Scientist: The target is an archaeal dihydroneopterin aldolase: MAYTIGLEGYEVHATHGWFDHELERTQPFVVDVTVVTASAGATQLDATVNYADLQGAVDAVLLESEQPYRLLEAMVDAILDRLMATPGVAKATVRIAKPEAPLPHPGGCPWVEASRATEAEP

The starting design is a 75-residue minibinder: GEAERELLASLTPQEFARRAQKIHLALIARARARGGTPEAAEEVFQELSPDDKAIFRRLVEQNGPEMILRALARR

Co-folded model of the target and the binder:
């Protein structure tokens, strides 16, 4: 039996971005993650990705990386890399928004979203 | 004070963000255990070590106090 497990609205204050001032001062990043599980036949303890694993993947990229990221796309890709390497994950979707991004005009909340799935189809 | 300024100056932005986020998450969790009110968050803040207070205060200065209210409301 496959399940969808998600982490919605995880706000992380970190120092990433294209402009140098974004690397020197925290700003909020709002992360949404969903994962579809790969297996229904294993015990729930071993086969089920838990939501703490989702937060861990986000933290590893946004807070624990040795170098800041310039692009949201790279951050999304890095989180997806970690999620897809996690046992029991068949598909993952990651979205990162920058609600306080420096935009040319007031308003708007830019975001990037991407998905990956295993090569093995159901 | 001066000790707090020296601490903050000693941290790279990445080190600051990592420590500040851990403090923020722990503060929110502790405030929720006490009813999840802004008053509970203030009580938890007062219990932080001087170093953790300085770090968390800077985080709030950078991002605004609404950060705390949003975190309390989301769960």
């Amino acid at each position: 039996m496959a399940y969808t497990i998600g982490l919605e609205g995880y706000e992380v204050h970190a120092t990433h971005g294209w402009f140098d001032h974004e690397l020197e001062r925290t700003q909020p990043f709002v992360v949404d993650v969903t994962v579809v599980t790969a297996s229904a036949g294993a015990t729930q303890l071993d086969a089920t990705v838990n939501y703490a694993d989702l937060q861990g993947a986000v933290d590893a990229v946004l807070l624990e990386s040795e170098q800041p990221y310039r692009l949201l796309e790279a951050m999304v890709d890095a989180i997806l890399d970690r999620l897809m390497a996690t046992p029991g994950v068949a598909k993952a979707t990651v979205r990162i928004a920058k609600p306080e991004a420096p935009l040319p005009h007031p308003g708007g909340c830019p975001w990037v979203e991407a998905s990956r799935a295993t090569e093995a189809e159901p | 004070g001066e000790a707090e300024r020296e601490l903050l100056a000693s941290l790279t932005p990445q080190e600051f963000a990592r420590r500040a986020q851990k403090i923020h998450l722990a503060l929110i969790a502790r405030a929720r255990a006490r009813g999840g009110t802004p008053e509970a968050a203030e009580e938890v803040f007062q219990e932080l070590s001087p170093d953790d207070k300085a770090i968390f205060r800077r985080l709030v200065e950078q991002n605004g106090p609404e950060m705390i209210l949003r975190a309390l409301a989301r769960r």

Where do they meet?

Colleague: The site centers on the target strand from Tyr10 to Ala14, flanked by the stretch from Leu23 to Pro28 and by a helix and loop running from Asp59 to Pro68. The binder's second helix lies against the strand, its fourth reaches target Arg25 and Thr26, and its fifth meets target Glu11 and His13. All structures and outcomes here come from computation, not experiment. Each mutant is compared with the template, meaning the best design so far, and every swap is in the binder.

Scientist: Should Pro13→Tyr/Gln14→Thr/Gln21→Lys go into affinity maturation?

Colleague: No, it is predicted to undermine binding badly. Binder Gln21 hydrogen-bonds to the backbone of target Glu11 and His13, while binder Pro13 rests against target Thr15, Leu23 and Glu24. Lysine cannot both donate and accept hydrogen bonds as an amide does, which may matter, but the mutant cannot be placed reliably.

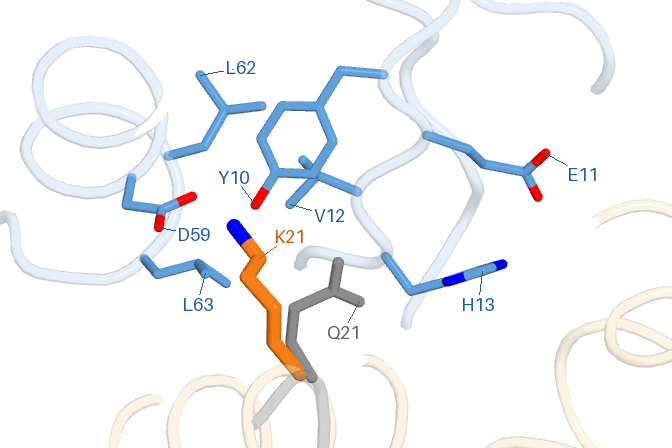
Gln21→Lys laid onto the template's pose near target Glu11, Val12 and His13, with the old side chain gray, the new one orange and target residues blue. Each close-up shows one of several predicted models, with close polar atoms joined by dashes; a bond that most other predictions lack is treated as absent in the text.

Scientist: Does Gln14→Asn/Leu59→Ser gain or lose affinity?

Colleague: It loses a great deal of predicted affinity, and its position becomes uncertain. Binder Gln14 only grazes the target, whereas binder Leu59 sits against target His13 and Thr26. A small, polar serine probably cannot supply that packing.

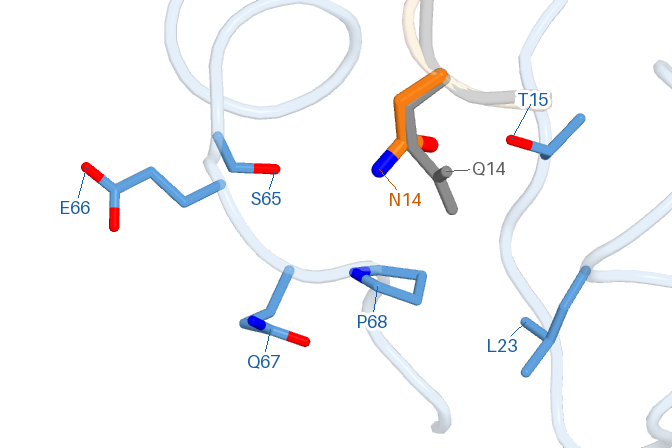
Gln14→Asn laid onto the template's pose near target Thr15 and Pro68.

Scientist: Suppose Glu61→Tyr/Asn63→Thr were present. Would the binder be poorer?

Colleague: Yes, far poorer in the prediction, with no dependable bound structure. Binder Glu61 just brushes target Arg25, but binder Asn63 touches target His13 and hydrogen-bonds to target Thr26. Threonine branches close to the backbone and may not reproduce that geometry.

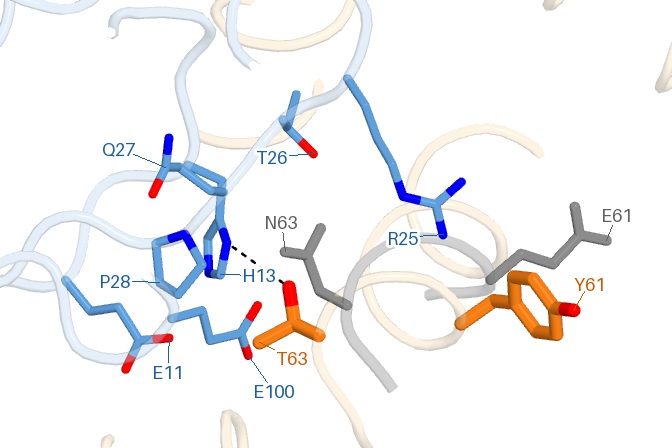
Asn63→Thr/Glu61→Tyr with target His13, Arg25 and Thr26.

Scientist: Consider Gly1→Ser/Gln62→Glu/Asn63→Gln. Does it raise, lower or preserve binding?

Colleague: It sharply lowers predicted binding. Binder Gly1 has no steady contact, but binder Gln62 hydrogen-bonds to both the backbone and side chain of target Thr26. Glutamate lacks its amide donor, and glutamine at 63 pushes the neighboring amide farther out. Either could disrupt the network, though the new contacts are unresolved.

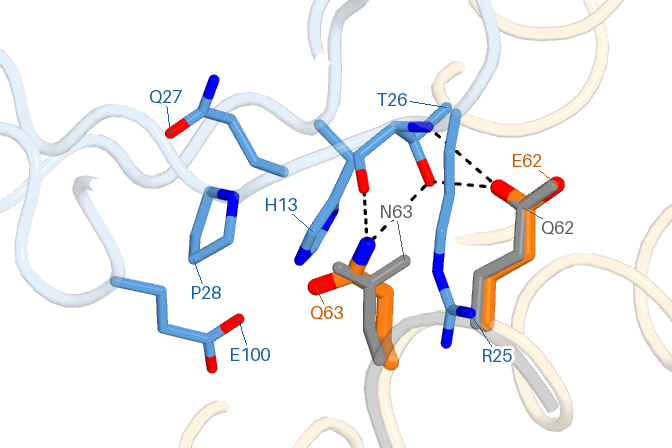
Asn63→Gln/Gln62→Glu with target His13, Arg25 and Thr26.

Scientist: Is Ala17→Ser/Arg74→Ala worth carrying forward?

Colleague: No, modelled binding weakens and the placement is doubtful. Alanine at 74 cannot make arginine's hydrogen bond to the backbone of target Gly9. Binder Ala17 lies close to target His13, Ala14, Thr26 and Leu63, where an added hydroxyl might lack room or a partner.

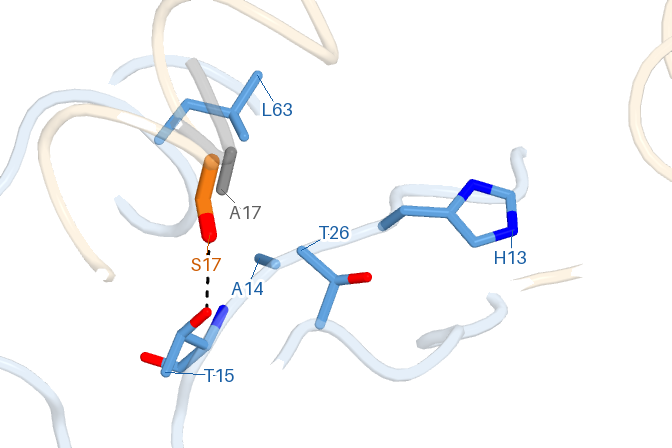
Ala17→Ser with target His13, Ala14, Thr26 and Leu63.

Scientist: Tell me whether Gln62→Asp/Asn63→Trp gains or loses affinity.

Colleague: It is expected to lose heavily, and no convincing complex emerges. Both binder amides that bond to target Thr26 are gone. Aspartate is shorter and charged, while tryptophan may be too bulky beside target His13.

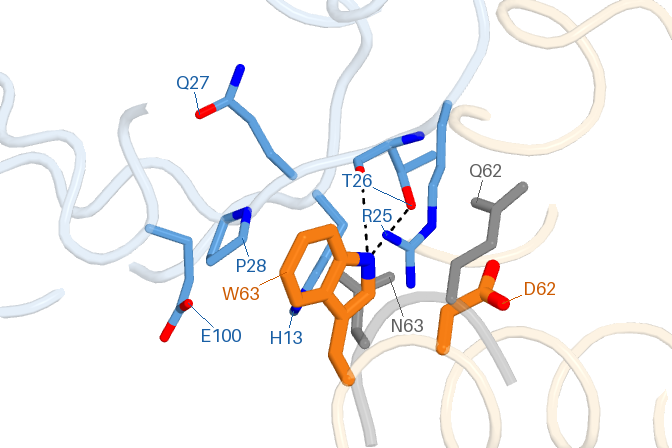
Asn63→Trp/Gln62→Asp with target His13, Arg25 and Thr26.

Scientist: Would Gln21→Asp/Asn63→Gln make a poorer binder?

Colleague: Yes, a much poorer one by prediction, with its contacts undetermined. Aspartate may be unable to reach the target strand or donate a hydrogen bond as binder Gln21 does. The longer amide at 63 could also miss target Thr26.

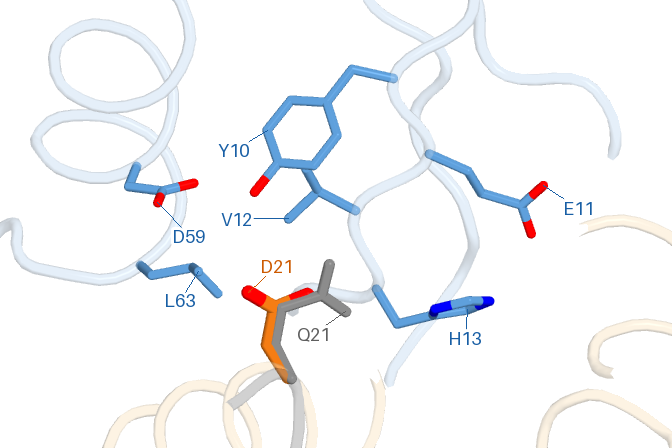
Gln21→Asp laid onto the template's pose near target Glu11, Val12 and His13.

Scientist: What does Gln14→Arg/Gln21→Asn do to binding?

Colleague: It lowers computed binding and leaves the arrangement unclear. Asparagine keeps the amide of binder Gln21 but is one carbon shorter, so reach toward the target strand may matter. Arginine replaces a residue that hardly meets the target, and its own effect cannot be separated here.

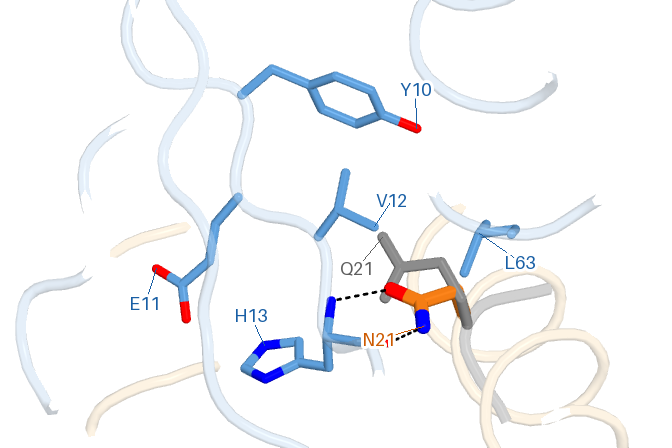
Gln21→Asn with target Glu11, Val12, His13 and Leu63.

Scientist: Should Pro13→Val/Glu61→Gln be kept?

Colleague: No, it is predicted to harm binding severely, with no trustworthy fit. Proline's compact ring may suit the patch formed by target Thr15, Leu23 and Glu24, and proline often favors the start of a helix. Removing the binder's negative charge near target Arg25 could also contribute.

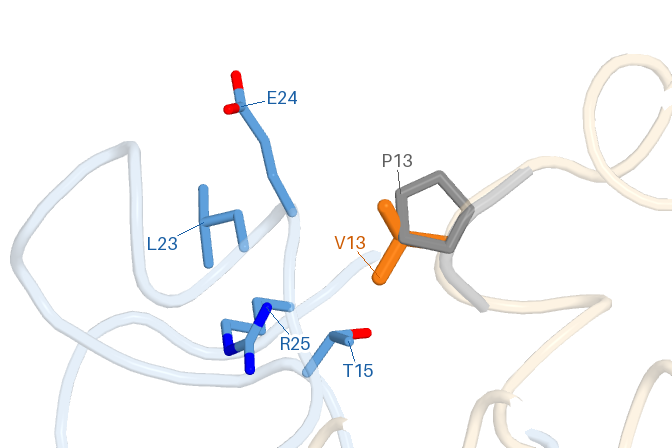
Pro13→Val laid onto the template's pose near target Thr15, Leu23 and Glu24.

Scientist: Does affinity rise or fall with Gln14→Arg/Leu59→Phe/Asn63→Val?

Colleague: Predicted affinity falls steeply, and the mutant has no clear placement. Valine cannot form the side-chain hydrogen bond from binder Asn63 to target Thr26, and phenylalanine may crowd target His13 and Thr26. Those changes could mask whatever the arginine does.

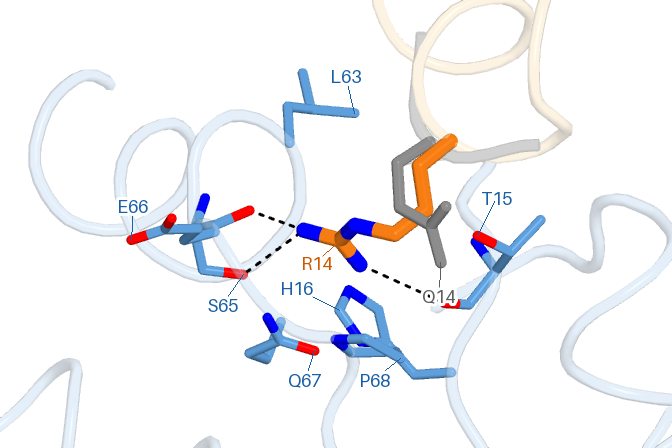
Gln14→Arg with target Thr15, Ser65 and Pro68.

Scientist: Suppose the binder carried Leu25→Ile/Met67→Lys/Arg74→Tyr. Would it be poorer?

Colleague: Yes, it is modelled as far poorer. In the template, binder Leu25 leans on target Tyr10, binder Met67 on target His13, and binder Arg74 bonds to target Gly9. Branching, a new charge and an aromatic ring could each disturb one of these, but without a reliable structure the cause stays open.

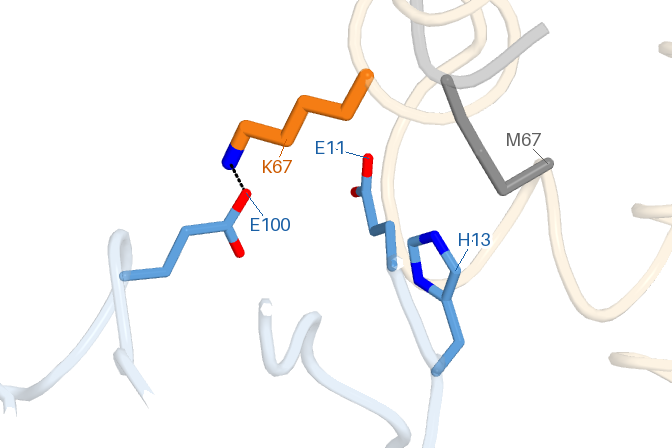
Met67→Lys with target Glu11, His13 and Glu100.

Scientist: Consider Gln14→Glu/Leu59→Phe/Arg75→Lys. Is binding raised, lowered or preserved?

Colleague: Greatly lowered, according to the prediction, and the docking is uncertain. Binder Gln14 makes only glancing contact, and binder Arg75 none that lasts. Phenylalanine at 59 again comes with a large loss, suggesting limited room by target His13 and Thr26.

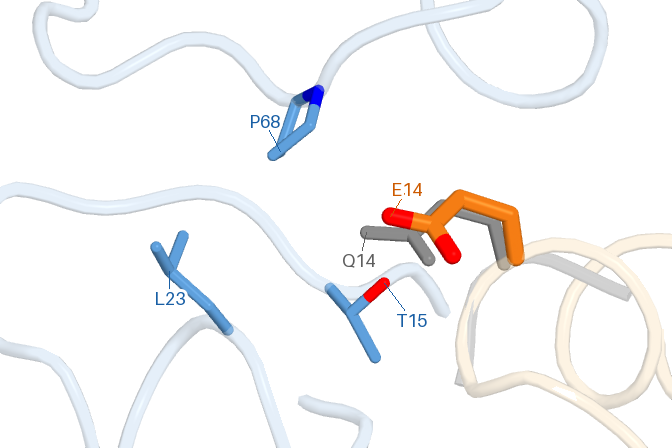
Gln14→Glu laid onto the template's pose near target Thr15, Leu23 and Pro68.

Scientist: Should Gln14→Arg/Leu25→Arg/Ala33→Glu go into affinity maturation?

Colleague: Yes, it is predicted to boost binding and becomes the template. Binder Arg14 hydrogen-bonds to the backbone and side chain of target Ser65 and lies against target Pro68. Binder Arg25 trades leucine's packing for a hydrogen bond to target Tyr10 and a salt bridge with target Asp59. Binder Glu33 makes no steady contact. The long arginines apparently outweigh two lost backbone bonds, from binder Arg18 to target Leu63 and from binder Gln21 to target Glu11.

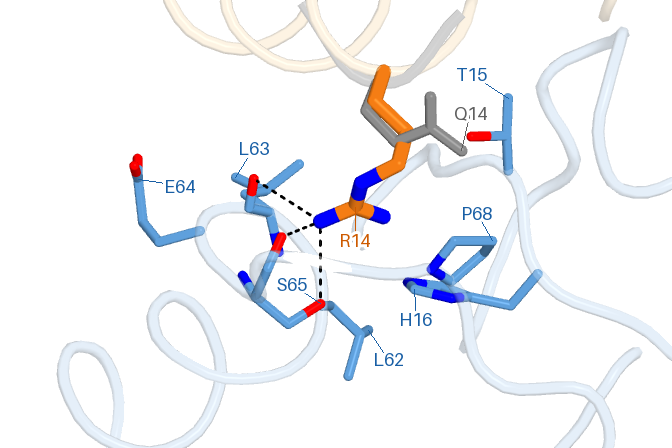
Gln14→Arg with target Thr15, Ser65 and Pro68.

Scientist: Tell me whether Ser49→Gly/Asn63→Ser gains or loses affinity.

Colleague: It loses much of the new template's predicted affinity and cannot be positioned with confidence. Serine at 63 may be too short to span target His13 and Thr26. Binder Ser49 is outside the interface, although glycine could loosen its loop.

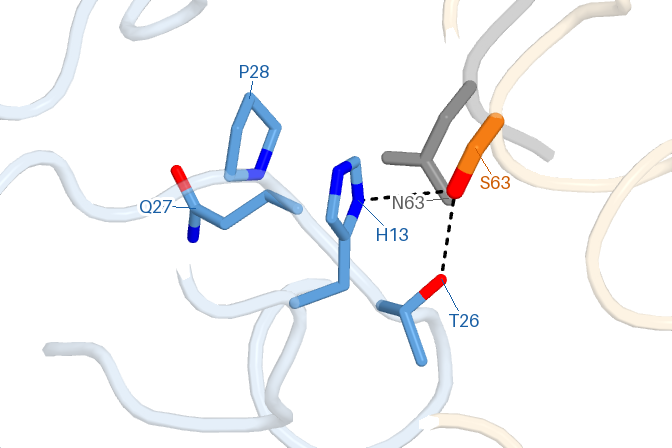
Asn63→Ser with target His13 and Thr26.

Scientist: With Arg30→Gln/Asn63→Val, would the binder be poorer?

Colleague: Yes, it is expected to be far poorer, with no well-defined complex. Binder Arg30 has no lasting target contact, so suspicion falls on valine, which offers target Thr26 no polar side chain. Every replacement of binder Asn63 so far accompanies a large loss.

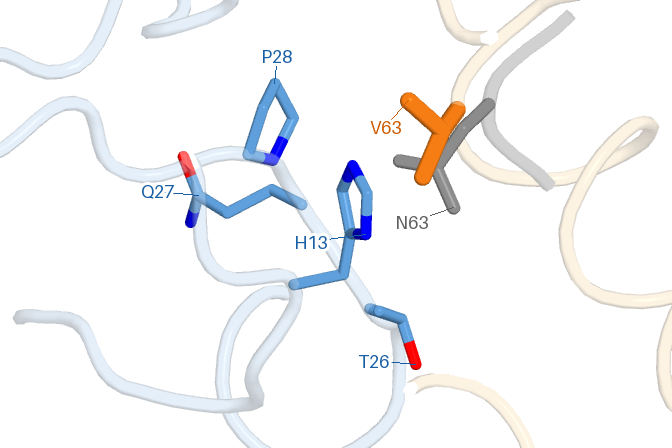
Asn63→Val with target His13 and Thr26.

Scientist: Consider Val44→Ala/Phe56→Tyr. Does it raise, lower or preserve binding?

Colleague: It raises predicted binding, and both swaps join the template. Neither position steadily touches the target, before or after. Binder Leu59 regains the contact with target Thr26 seen in the starting design. The binder's helices might settle differently, but the contacts do not really explain the gain.

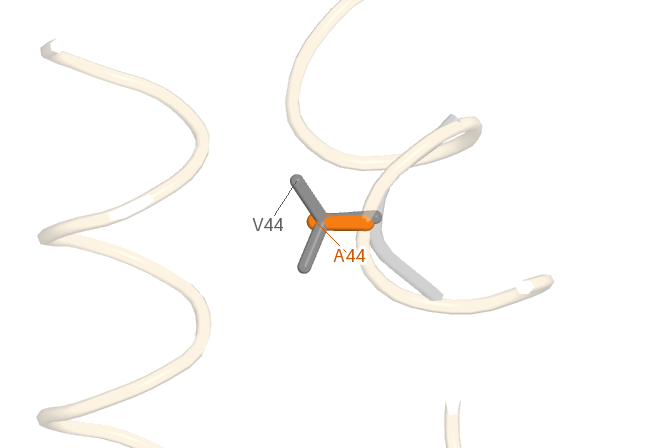
Val44→Ala, with no target residue near enough to draw.

Scientist: Is Gln21→Asn/Ala41→Leu/Val60→Met worth carrying forward?

Colleague: No, it weakens modelled binding. In this template, binder Gln21 bonds to both the backbone and side chain of target His13 and touches target Val12 and Leu63. Asparagine keeps the backbone bond and rests against target His13 and Leu63, but loses the side-chain bond and the Val12 contact. New links from binder Asn63 to target His13 and binder Arg74 to target Glu11 do not compensate. Shorter reach is a plausible cause, though the other two swaps could act from outside the interface.

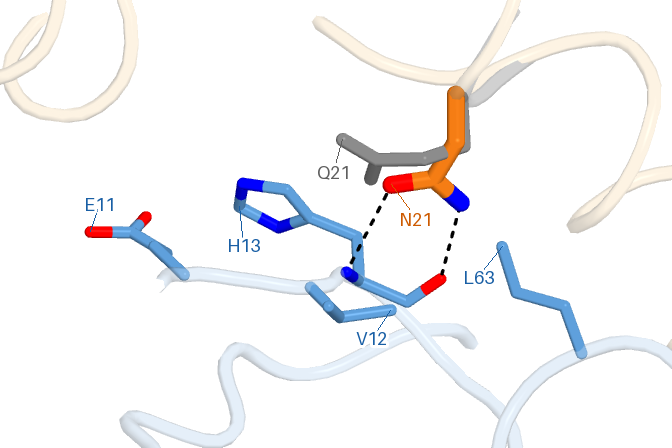
Gln21→Asn with target Val12, His13 and Leu63.

Scientist: Does Arg14→Trp/Gln62→Met gain or lose affinity?

Colleague: Computed affinity drops a long way, and the new contacts cannot be established. Methionine lacks the amide with which binder Gln62 holds target Thr26. Rigid tryptophan may also fit poorly where binder Arg14 bonds to target Ser65 and now touches target Gln67.

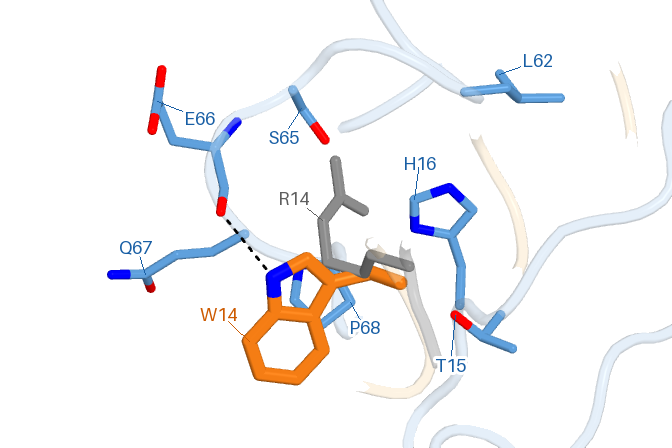
Arg14→Trp with target Ser65, Gln67 and Pro68.

Scientist: Suppose Arg14→Met/His24→Tyr were present. Would the binder be poorer?

Colleague: No, it is predicted to be better, and it becomes the template. Binder Met14 gives up arginine's hydrogen bonds but lies along target Ser65, Gln67 and Pro68. Binder Tyr24 presses against target His13, which the smaller histidine only skims. Binder Arg18 recovers its bond to the backbone of target Leu63, and binder Gln21 adds packing against target His13. A closer fit may explain the gain, but neither swap can take sole credit.

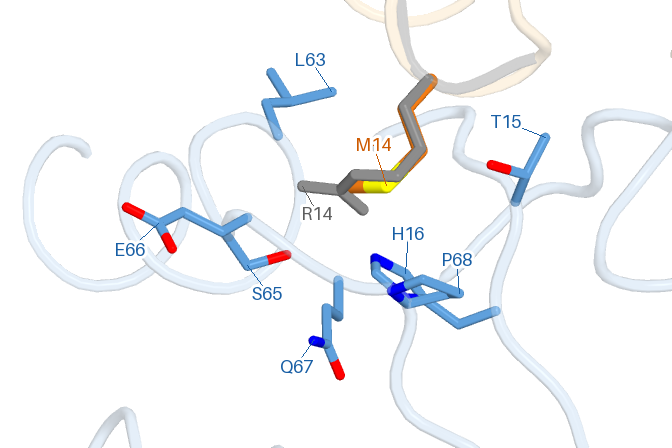
Arg14→Met with target Ser65, Gln67 and Pro68.

Scientist: Which design is best overall?

Colleague: That one, with far better predicted binding than the start. It carries Gln14→Met/His24→Tyr/Leu25→Arg/Ala33→Glu/Val44→Ala/Phe56→Tyr, and its sequence is: GEAERELLASLTPMEFARRAQKIYRALIARARERGGTPEAAEEAFQELSPDDKAIYRRLVEQNGPEMILRALARR

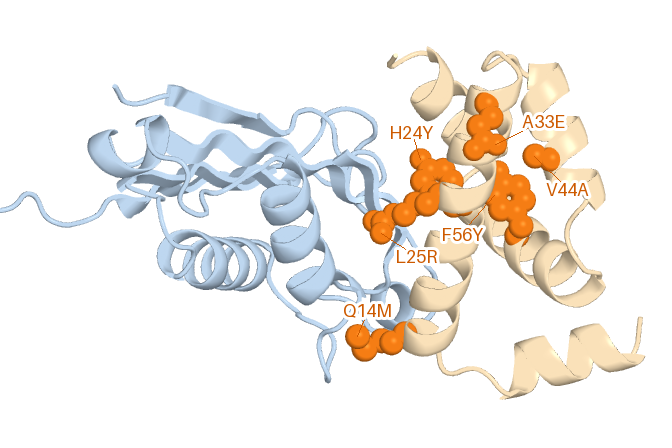
The whole final complex, with the target pale blue, the binder pale orange and side chains that differ from the start as orange spheres.

Scientist: What does this target want from a binder?

Colleague: The predictions favor amides of particular lengths at the center: binder Gln21 bonding to target His13, and binder Gln62 and Asn63 bonding to target Thr26. Around them they favor close packing, with binder Tyr24, Leu59 and Met67 against target His13, binder Phe16 against target Thr26, and compact binder Pro13 by target Leu23.

Toward the edges, they favor arginines: binder Arg25 and Arg70 pair with target Asp59 and Glu11, respectively, and binder Arg18 reaches the backbone of target Leu63. A long, flexible side chain at binder position 14, methionine or arginine, appears to suit the target loop from Ser65 to Pro68.

They disfavor shortening, lengthening, charging or removing the central amides, putting serine or phenylalanine at binder position 59, and replacing binder Pro13 with valine or tyrosine. Because every mutant combines swaps, these preferences are inferences, with the most consistent support for keeping binder Gln21, Gln62 and Asn63.